# Recognition of an ACT domain by a minibinder

A protein surface built from strands and helices poses a mixed chemical problem. Backbone amides need hydrogen-bond partners, apolar side chains need neighbors of matching shape, and charged groups give up water only at a cost. The target here, an ACT domain-containing protein from Paludibaculum, presented all of these to an 85-residue minibinder. All structures and binding outcomes were computed predictions, not measurements.

Target sequence: MAEIVTYFSLTVANKPGEGAKLLTSLKDAGINMLAFWGYPVKGKKAQLDIAPTDPKAFTKAAKKLGLEVSAKQSSLYVAGADQPGTVAESLAKLAAAGISVRAAQALSTGDGKFAVLIQVADDDVKKAKKALK

Starting binder: SIAIFFFLFDDPKEAKPLKDIIGFSFRAVEDDDGKTTYYLAAINKDGEISYYASESKAEMKEAMKKIFAASPKFSVKDLIDVFFN

Predicted complex (target, then binder):
């Protein structure tokens, strides 16, 4: 079953270790995260997307740390048993519903579990959750 | 469990096949001029990474075929259908 999770974006220099420094600062501030992912963007920068377990605590900590973060955003989150076809099945449901996927991140955790995060257009978030039932 | 992917900025790398892929990240990023760049990273159980970026859908589709060729857990056809259709 898919959930909708809140995430925020911020930009760092696209250098090794910049994301880890930020993550460490947030952990030292007591912020727990469901997920964290990054990708390059224009200007030798990287965008980091952070899905905290407590969005209000995150925004308070980010402000205290002087971080410039985006408005809150929504992502689909699917977790389950790590078996052949589970990730493909989730993505195929979205395709069958005619929903374009802007981004997806999937990882097997090695404990027999997997996690998939899927970003779609804001107008498609509710449809995507329904299609992933 | 938390998935973390960092992409080194610079140049797109060669789309190298990986065995036993355990994770991937795909994204379409549109710039201010409306131009879209596609980014794909995959990591296998041994920590090997294949990273590729292109402004061409056709090039990215071919890269996906190469990168996932030896990892049947991820259907290349389904991935292409989701991301480009």

Each variant made several swaps in the binder and was compared with the baseline, the best design up to that point.

## Variant 1

The call for S1G with I22V was that predicted binding stayed about level, so the baseline stood. In the binder's second strand, Val22 kept the backbone hydrogen bonding to target Ser108 but lost isoleucine's contact with target Leu107. That contact may have been dispensable, or offset by a new salt bridge from binder Asp31 to target Lys42.

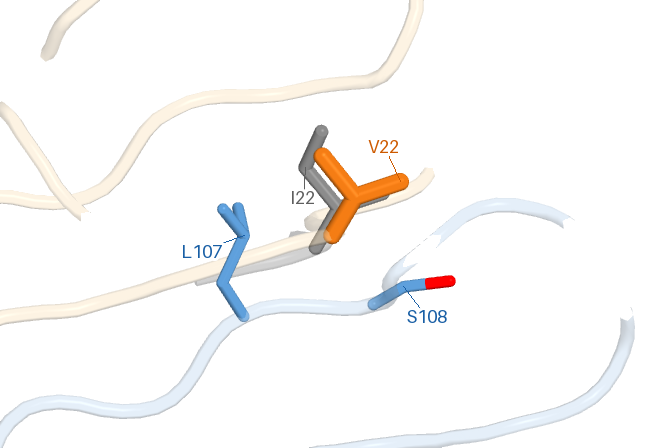
The I22V swap near target Leu107 and Ser108, with the old side chain gray, the new one orange and target residues blue. Dashes in these pictures mark polar contacts in a single prediction; the text follows the consensus of the predictions, so the two can differ.

## Variant 2

Combining A3D, F6L, F7Y and Y51L gave a predicted affinity loss, and the swaps were dropped. In the binder's first strand, Phe6 had lain against target Gly19, Phe36 and Leu48. Leu6 met target Trp37 and Gly38 instead, while Tyr7 took over Gly19 and Leu48, suggesting that the strand had shifted. Binder positions 3 and 51 lost their faint contacts.

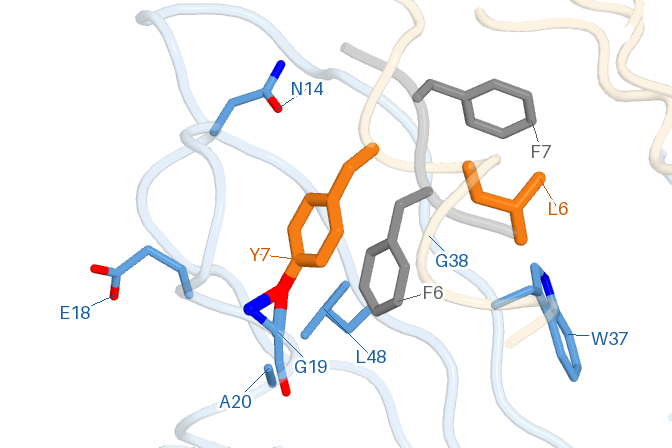
F6L and F7Y near target Gly19, Trp37, Gly38 and Leu48.

## Variant 3

With A3S and R27Y, modeled affinity fell, and neither swap was kept. Binder Tyr27, in the second strand, preserved arginine's packing against target Tyr39 and Ala103 but gave up a salt bridge to Asp49 and a hydrogen bond to Gln119. Losing these polar contacts without replacement was a plausible cost, since binder position 3 remained marginal.

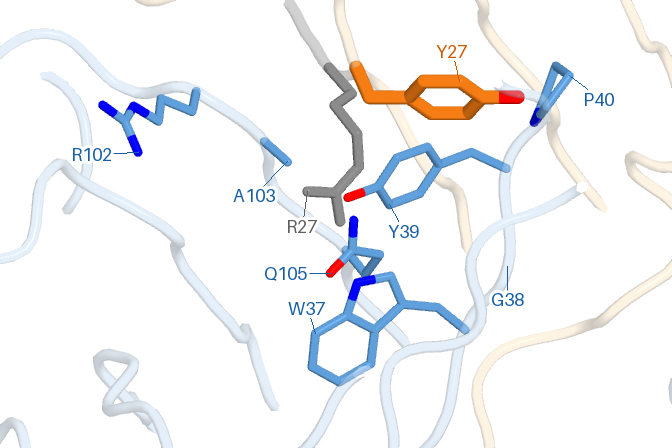
R27Y near target Tyr39 and Ala103.

## Variant 4

For D78I with N85Q, predicted binding was up, and this variant became the baseline. Position 78, in the binder's second helix, faced target Ala88 before and after, and isoleucine probably suited that methyl group better than a carboxylate did. Binder Gln85 grazed target Ser100. Nearby, binder Phe83 reached target Leu91, and binder Lys73 gained contact with Pro84 and backbone bonding to Gly85.

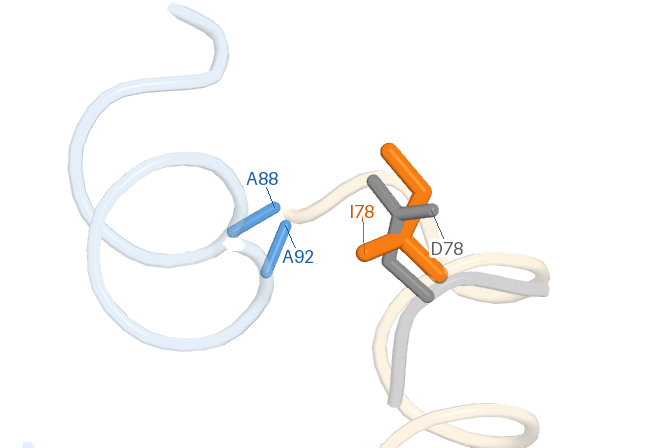
D78I near target Ala88 and Ala92.

## Variant 5

The pair I4M and L8Y gave approximate parity in predicted affinity and was not adopted. In the first strand, binder Met4 retained contact with target Gln105, Ala106 and Leu107 and added Leu117, but lost backbone bonding to Trp37. Binder Tyr8 lost leucine's backbone bond to target Asn14. Extra packing may have balanced these losses.

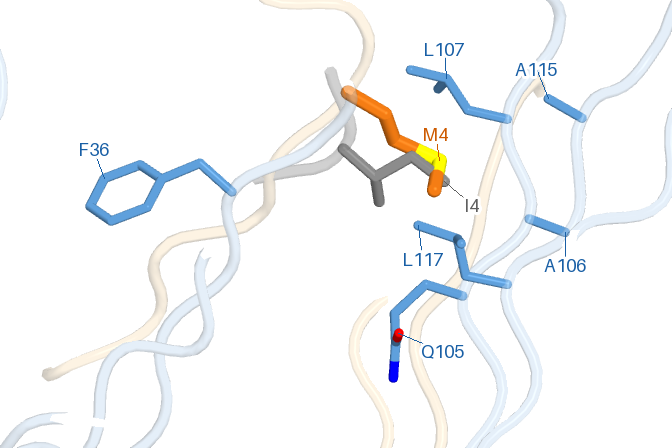
I4M near target Gln105, Ala106, Leu107 and Leu117.

## Variant 6

With F24S and F83I, computed affinity fell sharply, and the pair was discarded. Binder Ser24, in the second strand, still paired with the backbone of target Ala106 but lacked the ring that had covered Val87 and Ala106. Binder Ile83, in the second helix, withdrew from target Leu91, Val101 and Ala104. Together the swaps apparently uncovered much of an apolar patch.

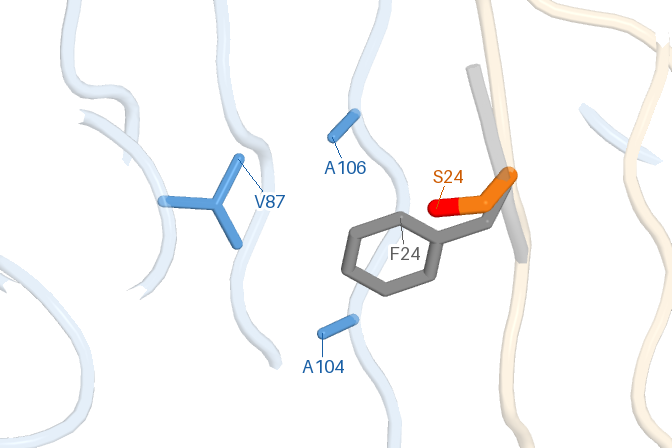
F24S near target Val87, Ala104 and Ala106.

## Variant 7

The prediction for F7Y with K73R was essentially flat, leaving the baseline in place. Binder Tyr7 exchanged contacts with target Gly38 and Ala46 for packing and a hydrogen bond at Gly19. In a binder loop, Arg73 preserved the salt bridge to target Asp82 and the backbone bonding to Gly85, while trading Pro84 for Phe114. Either cation seemed to serve.

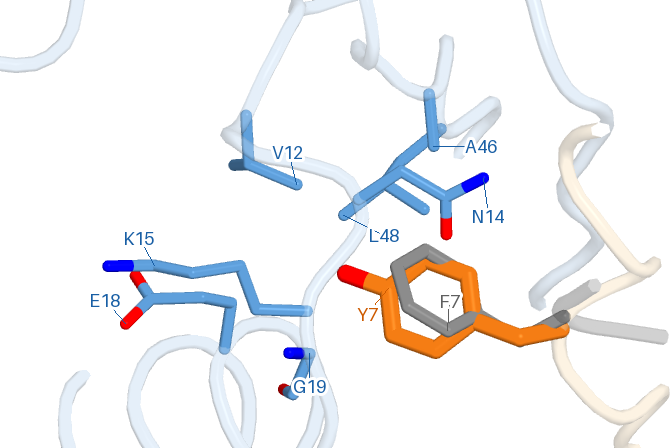
F7Y near target Gly19, Ala46 and Leu48.

## Variant 8

Pairing Y51Q with F83L brought a predicted loss of affinity, so both were set aside. Binder Leu83 held on to target Val101 but no longer reached Leu91 or Ala104. Like isoleucine, it was probably too small to span the patch. Binder Gln51, in the fourth strand, also gave up a glancing contact with target Pro40.

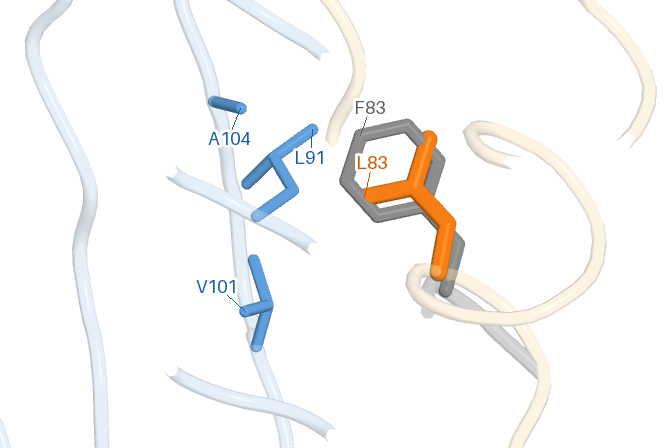
F83L near target Leu91, Val101 and Ala104.

## Variant 9

With I2H and F24T, expected affinity declined, and the baseline stood. Near the binder's N-terminus, Ile2 had touched target Ala115 and paired with the backbone of Leu34, whereas the more polar histidine only skimmed the surface. Binder Thr24 kept its backbone pairing but lost the packing against target Val87 and Ala106. New contacts from binder Phe74 and Ile78 evidently did not compensate.

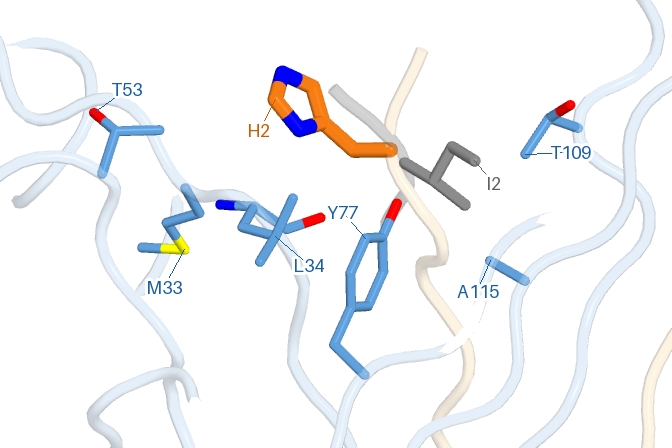
I2H near target Met33, Leu34, Thr109 and Ala115.

## Variant 10

For F6Y with F74L, predicted binding was down, and neither swap was retained. Both residues made closer contact than before: binder Tyr6 with target Tyr39 and Pro40, and binder Leu74, in a loop, with target Val87. Binder Phe83 did lose target Leu91, but the contacts offered no clear explanation.

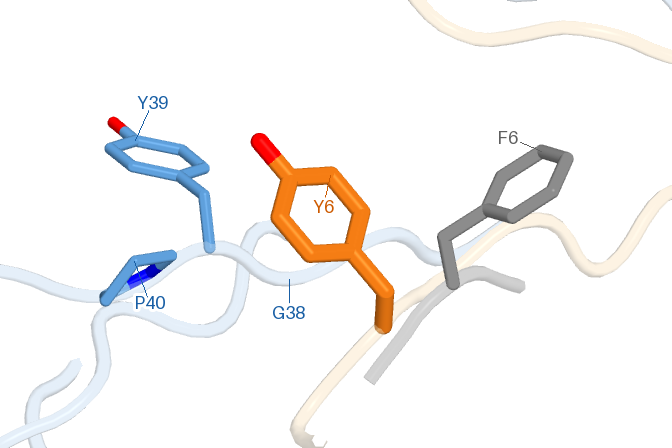
F6Y near target Gly38, Tyr39 and Pro40.

## Variant 11

Together, D10G, S25A, R27Q and V29A gave a predicted affinity gain and formed the new baseline. Binder Gln27 surrendered the salt bridge to target Asp49 but, unlike the earlier tyrosine, formed a new hydrogen bond, to Trp37. Binder Ala29 still met target Tyr39, while Gly10 and Ala25 made only light contact.

The binder's first strand also gained backbone bonds, from Ile4 to target Leu34 and from Phe6 to target Phe36, and binder Phe9 reached target Ala46. A flexible glycine may have helped the strand settle, though no single swap could be credited.

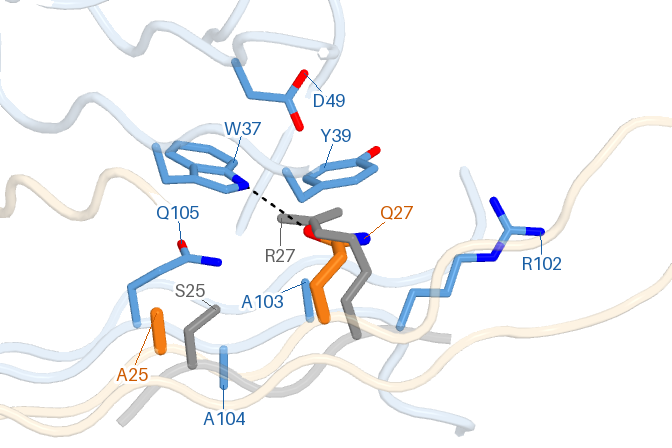
R27Q and S25A near target Trp37, Tyr39, Asp49, Ala104 and Gln105.

## Variant 12

With F5W and F24M, modeled affinity dropped, and the variant was abandoned. In the first strand, binder Trp5 made backbone contact with target Phe36 but lost phenylalanine's packing against Leu23 and Phe36, perhaps because the indole was too bulky. Binder Met24 still covered target Ala106 but missed Val87, suggesting that apolar character alone was insufficient there.

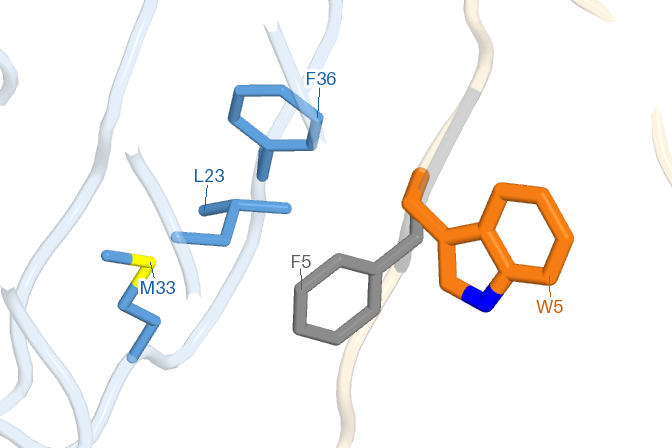
F5W near target Leu23, Met33 and Phe36.

## Variant 13

The call for L8S with F26N was a steep fall in predicted binding, and both were discarded. Binder Ser8 lost backbone pairing with target Gly38, and the same strand lost bonds to Leu34 and Phe36. Binder Asn26, in the second strand, kept its pairing with target Ala104. The apolar side chains removed may have supported the binder's own sheet, which would explain the more distant losses.

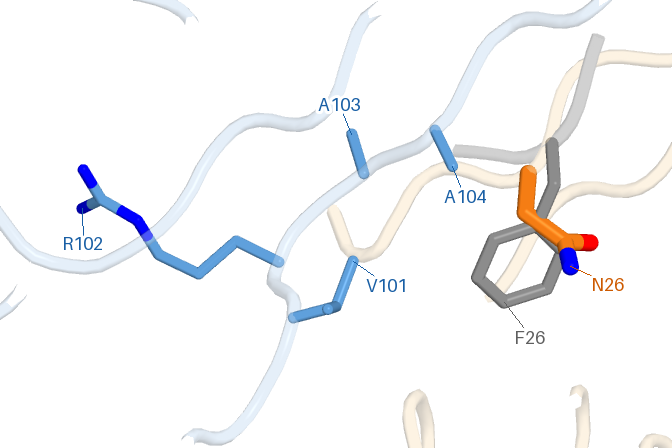
F26N near target Val101, Arg102, Ala103 and Ala104.

## Variant 14

The combination F6L, F26W, Y51F and V82M gave a predicted affinity loss and was not carried forward. Binder Trp26 added packing against target Val101, Arg102 and Ala103, and Phe51 closed on target Pro40. In the second helix, binder Met82 kept target Leu91 and traded Ala92 for Ala95. Binder Leu6, however, lost backbone pairing with target Phe36 and Gly38, which may have outweighed the additions.

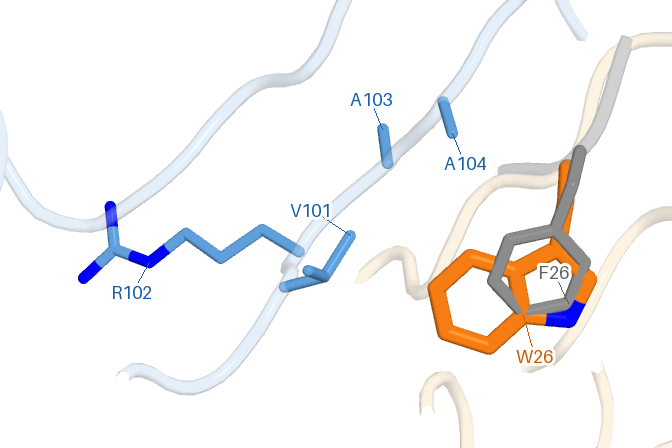
F26W near target Val101, Arg102, Ala103 and Ala104.

## Variant 15

With I2Y and Q27M, computed affinity fell a long way, so the baseline remained. Binder Ile2 had nestled among target Leu107, Thr109, Phe114 and Ala115, but tyrosine left this site for target Tyr77. Binder Met27 lay against target Tyr39 and Ala103 yet lacked the hydrogen bond to Trp37. A vacated niche and a lost polar contact could both have contributed.

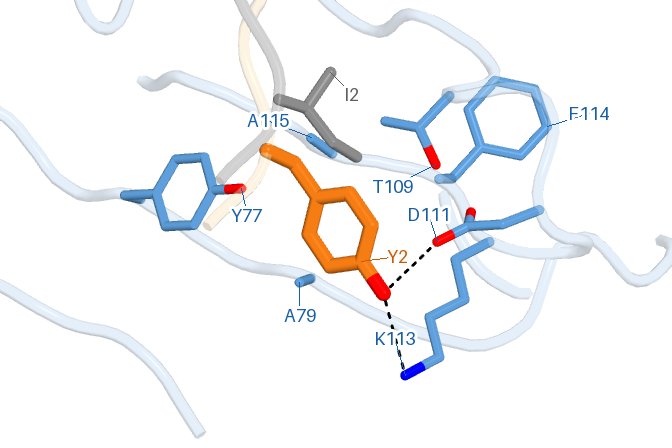
I2Y near target Tyr77, Thr109, Phe114 and Ala115.

## Variant 16

For F7V with S75P, predicted binding was up, and this variant became the baseline. Binder Val7 kept only target Phe36, releasing Gly19 and Leu23. Binder Pro75, in the loop before the second helix, settled against target Gly85 and Ala88, where serine had merely brushed Ala88. Proline may have stiffened the loop while adding apolar contact, and β-branched valine may have favored the strand conformation.

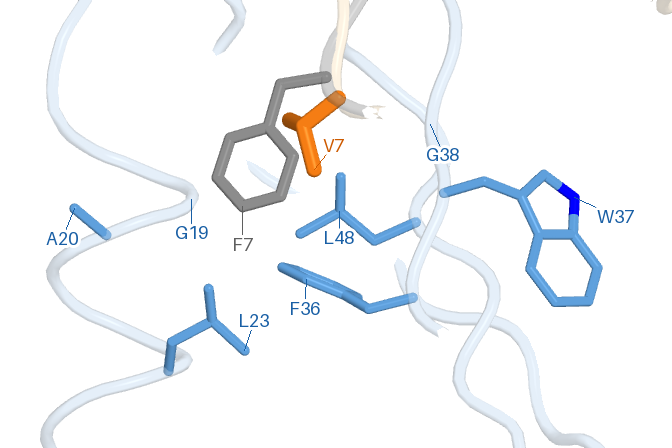
F7V near target Gly19, Leu23 and Phe36.

## Variant 17

Combining I4V, F6Y, V7I and F26L gave a large predicted loss of affinity, and none was kept. Binder Val4 touched only target Phe36, losing backbone pairing as well as packing against Gln105, Ala115, Val116 and Leu117. Binder Tyr6 also came unpaired, and Ile7 moved to target Gly38, while Leu26 stayed bonded to target Ala104. The first strand appeared to have slipped, perhaps partly because valine lacked the reach of isoleucine or methionine.

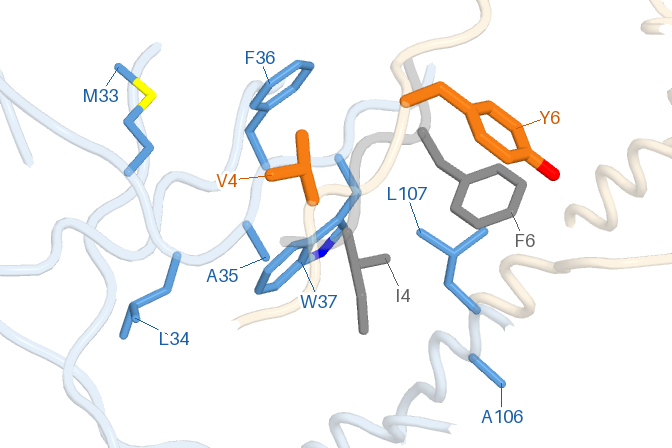
I4V and F6Y near target Leu34, Phe36 and Trp37.

## Variant 18

With F24H and Y51F, expected affinity fell steeply, and the pair was dropped. Binder His24 retained its backbone bonding and packing at target Ala106 but lost Val87, as serine, threonine and methionine had. The smaller, polar ring probably matched this apolar surface poorly. Binder Phe51 again drew closer to target Pro40.

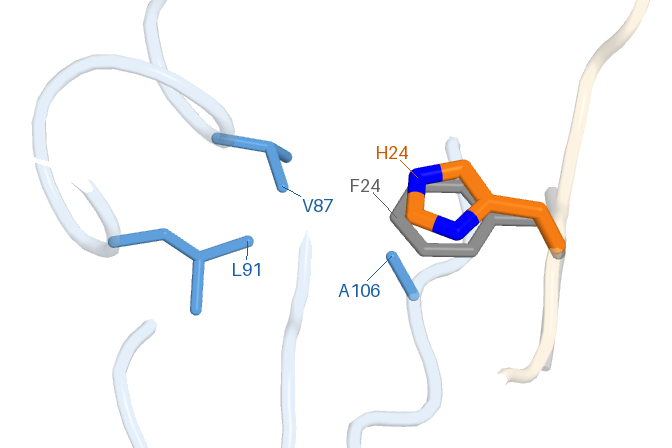
F24H near target Val87, Leu91 and Ala106.

## Variant 19

The call for G10S with L79F was weaker predicted binding, and the baseline stood. Binder Ser10 lost a light touch on target Asn14, and neighboring Phe9 left target Gly19. In the second helix, binder Phe79 met target Leu91 instead of Ala88. Its bulk may have displaced the preceding loop, since binder Lys73 and Pro75 both lost target Gly85.

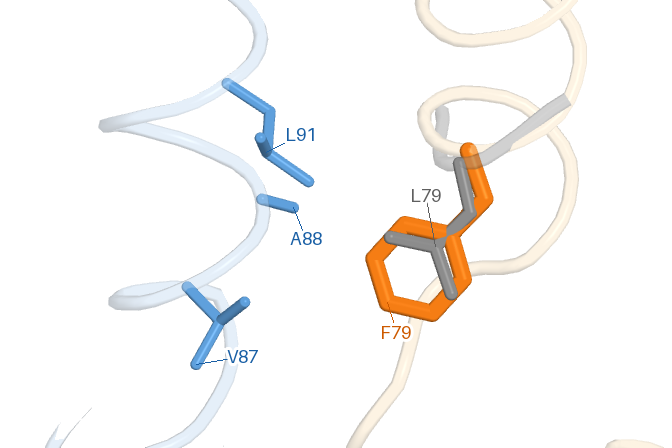
L79F near target Val87, Ala88 and Leu91.

## The resulting design

Variant 16 was the best design overall, carrying F7V, D10G, S25A, R27Q, V29A, S75P, D78I and N85Q. Its predicted binding was far better than that of the starting design, and its interface was modeled with confidence.

Final binder: SIAIFFVLFGDPKEAKPLKDIIGFAFQAAEDDDGKTTYYLAAINKDGEISYYASESKAEMKEAMKKIFAASPKFPVKILIDVFFQ

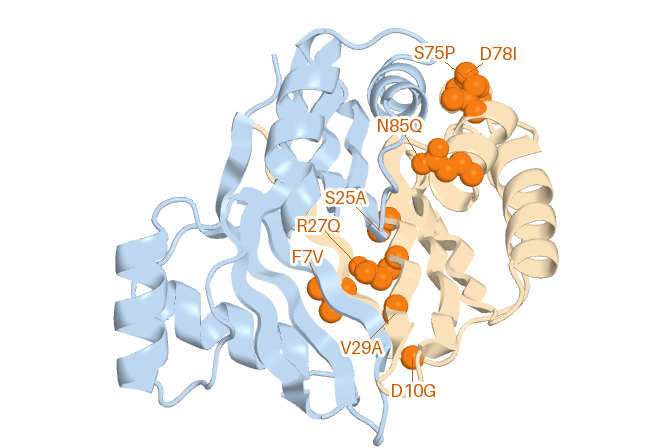
The final complex, with the target pale blue, the binder pale orange and side chains that differ from the start as orange spheres.

## What the target asks of a binder

The predictions favored backbone pairing on two fronts: binder Ile4 and Phe6 with target Leu34, Phe36 and Gly38, and binder Ile22, Phe24, Phe26 and Ala28 with the target strand from Arg102 to Ser108. Because swaps always came in groups, the side-chain preferences remain inferences.

Phenylalanine was favored at binder positions 24 and 83, covering target Val87, Leu91, Val101, Ala104 and Ala106, and also at 6 and 26. Every variant replacing one of these rings fared worse. The target surface around Ala115 suited aliphatic chains, isoleucine at binder position 2 and isoleucine or methionine at 4. The target helix around Ala88 suited the binder's nonaromatic, apolar Pro75, Ile78, Leu79 and Val82.

Among polar contacts, the models supported a cation at binder position 73, opposite target Asp82. They preferred glutamine at 27, in company with Gly10, Ala25 and Ala29, although its hydrogen bond to target Trp37 was absent from the final model.

The predictions argued against polar residues on the apolar patches, rings at binder positions 2 and 79, and extra packing obtained at the expense of strand pairing.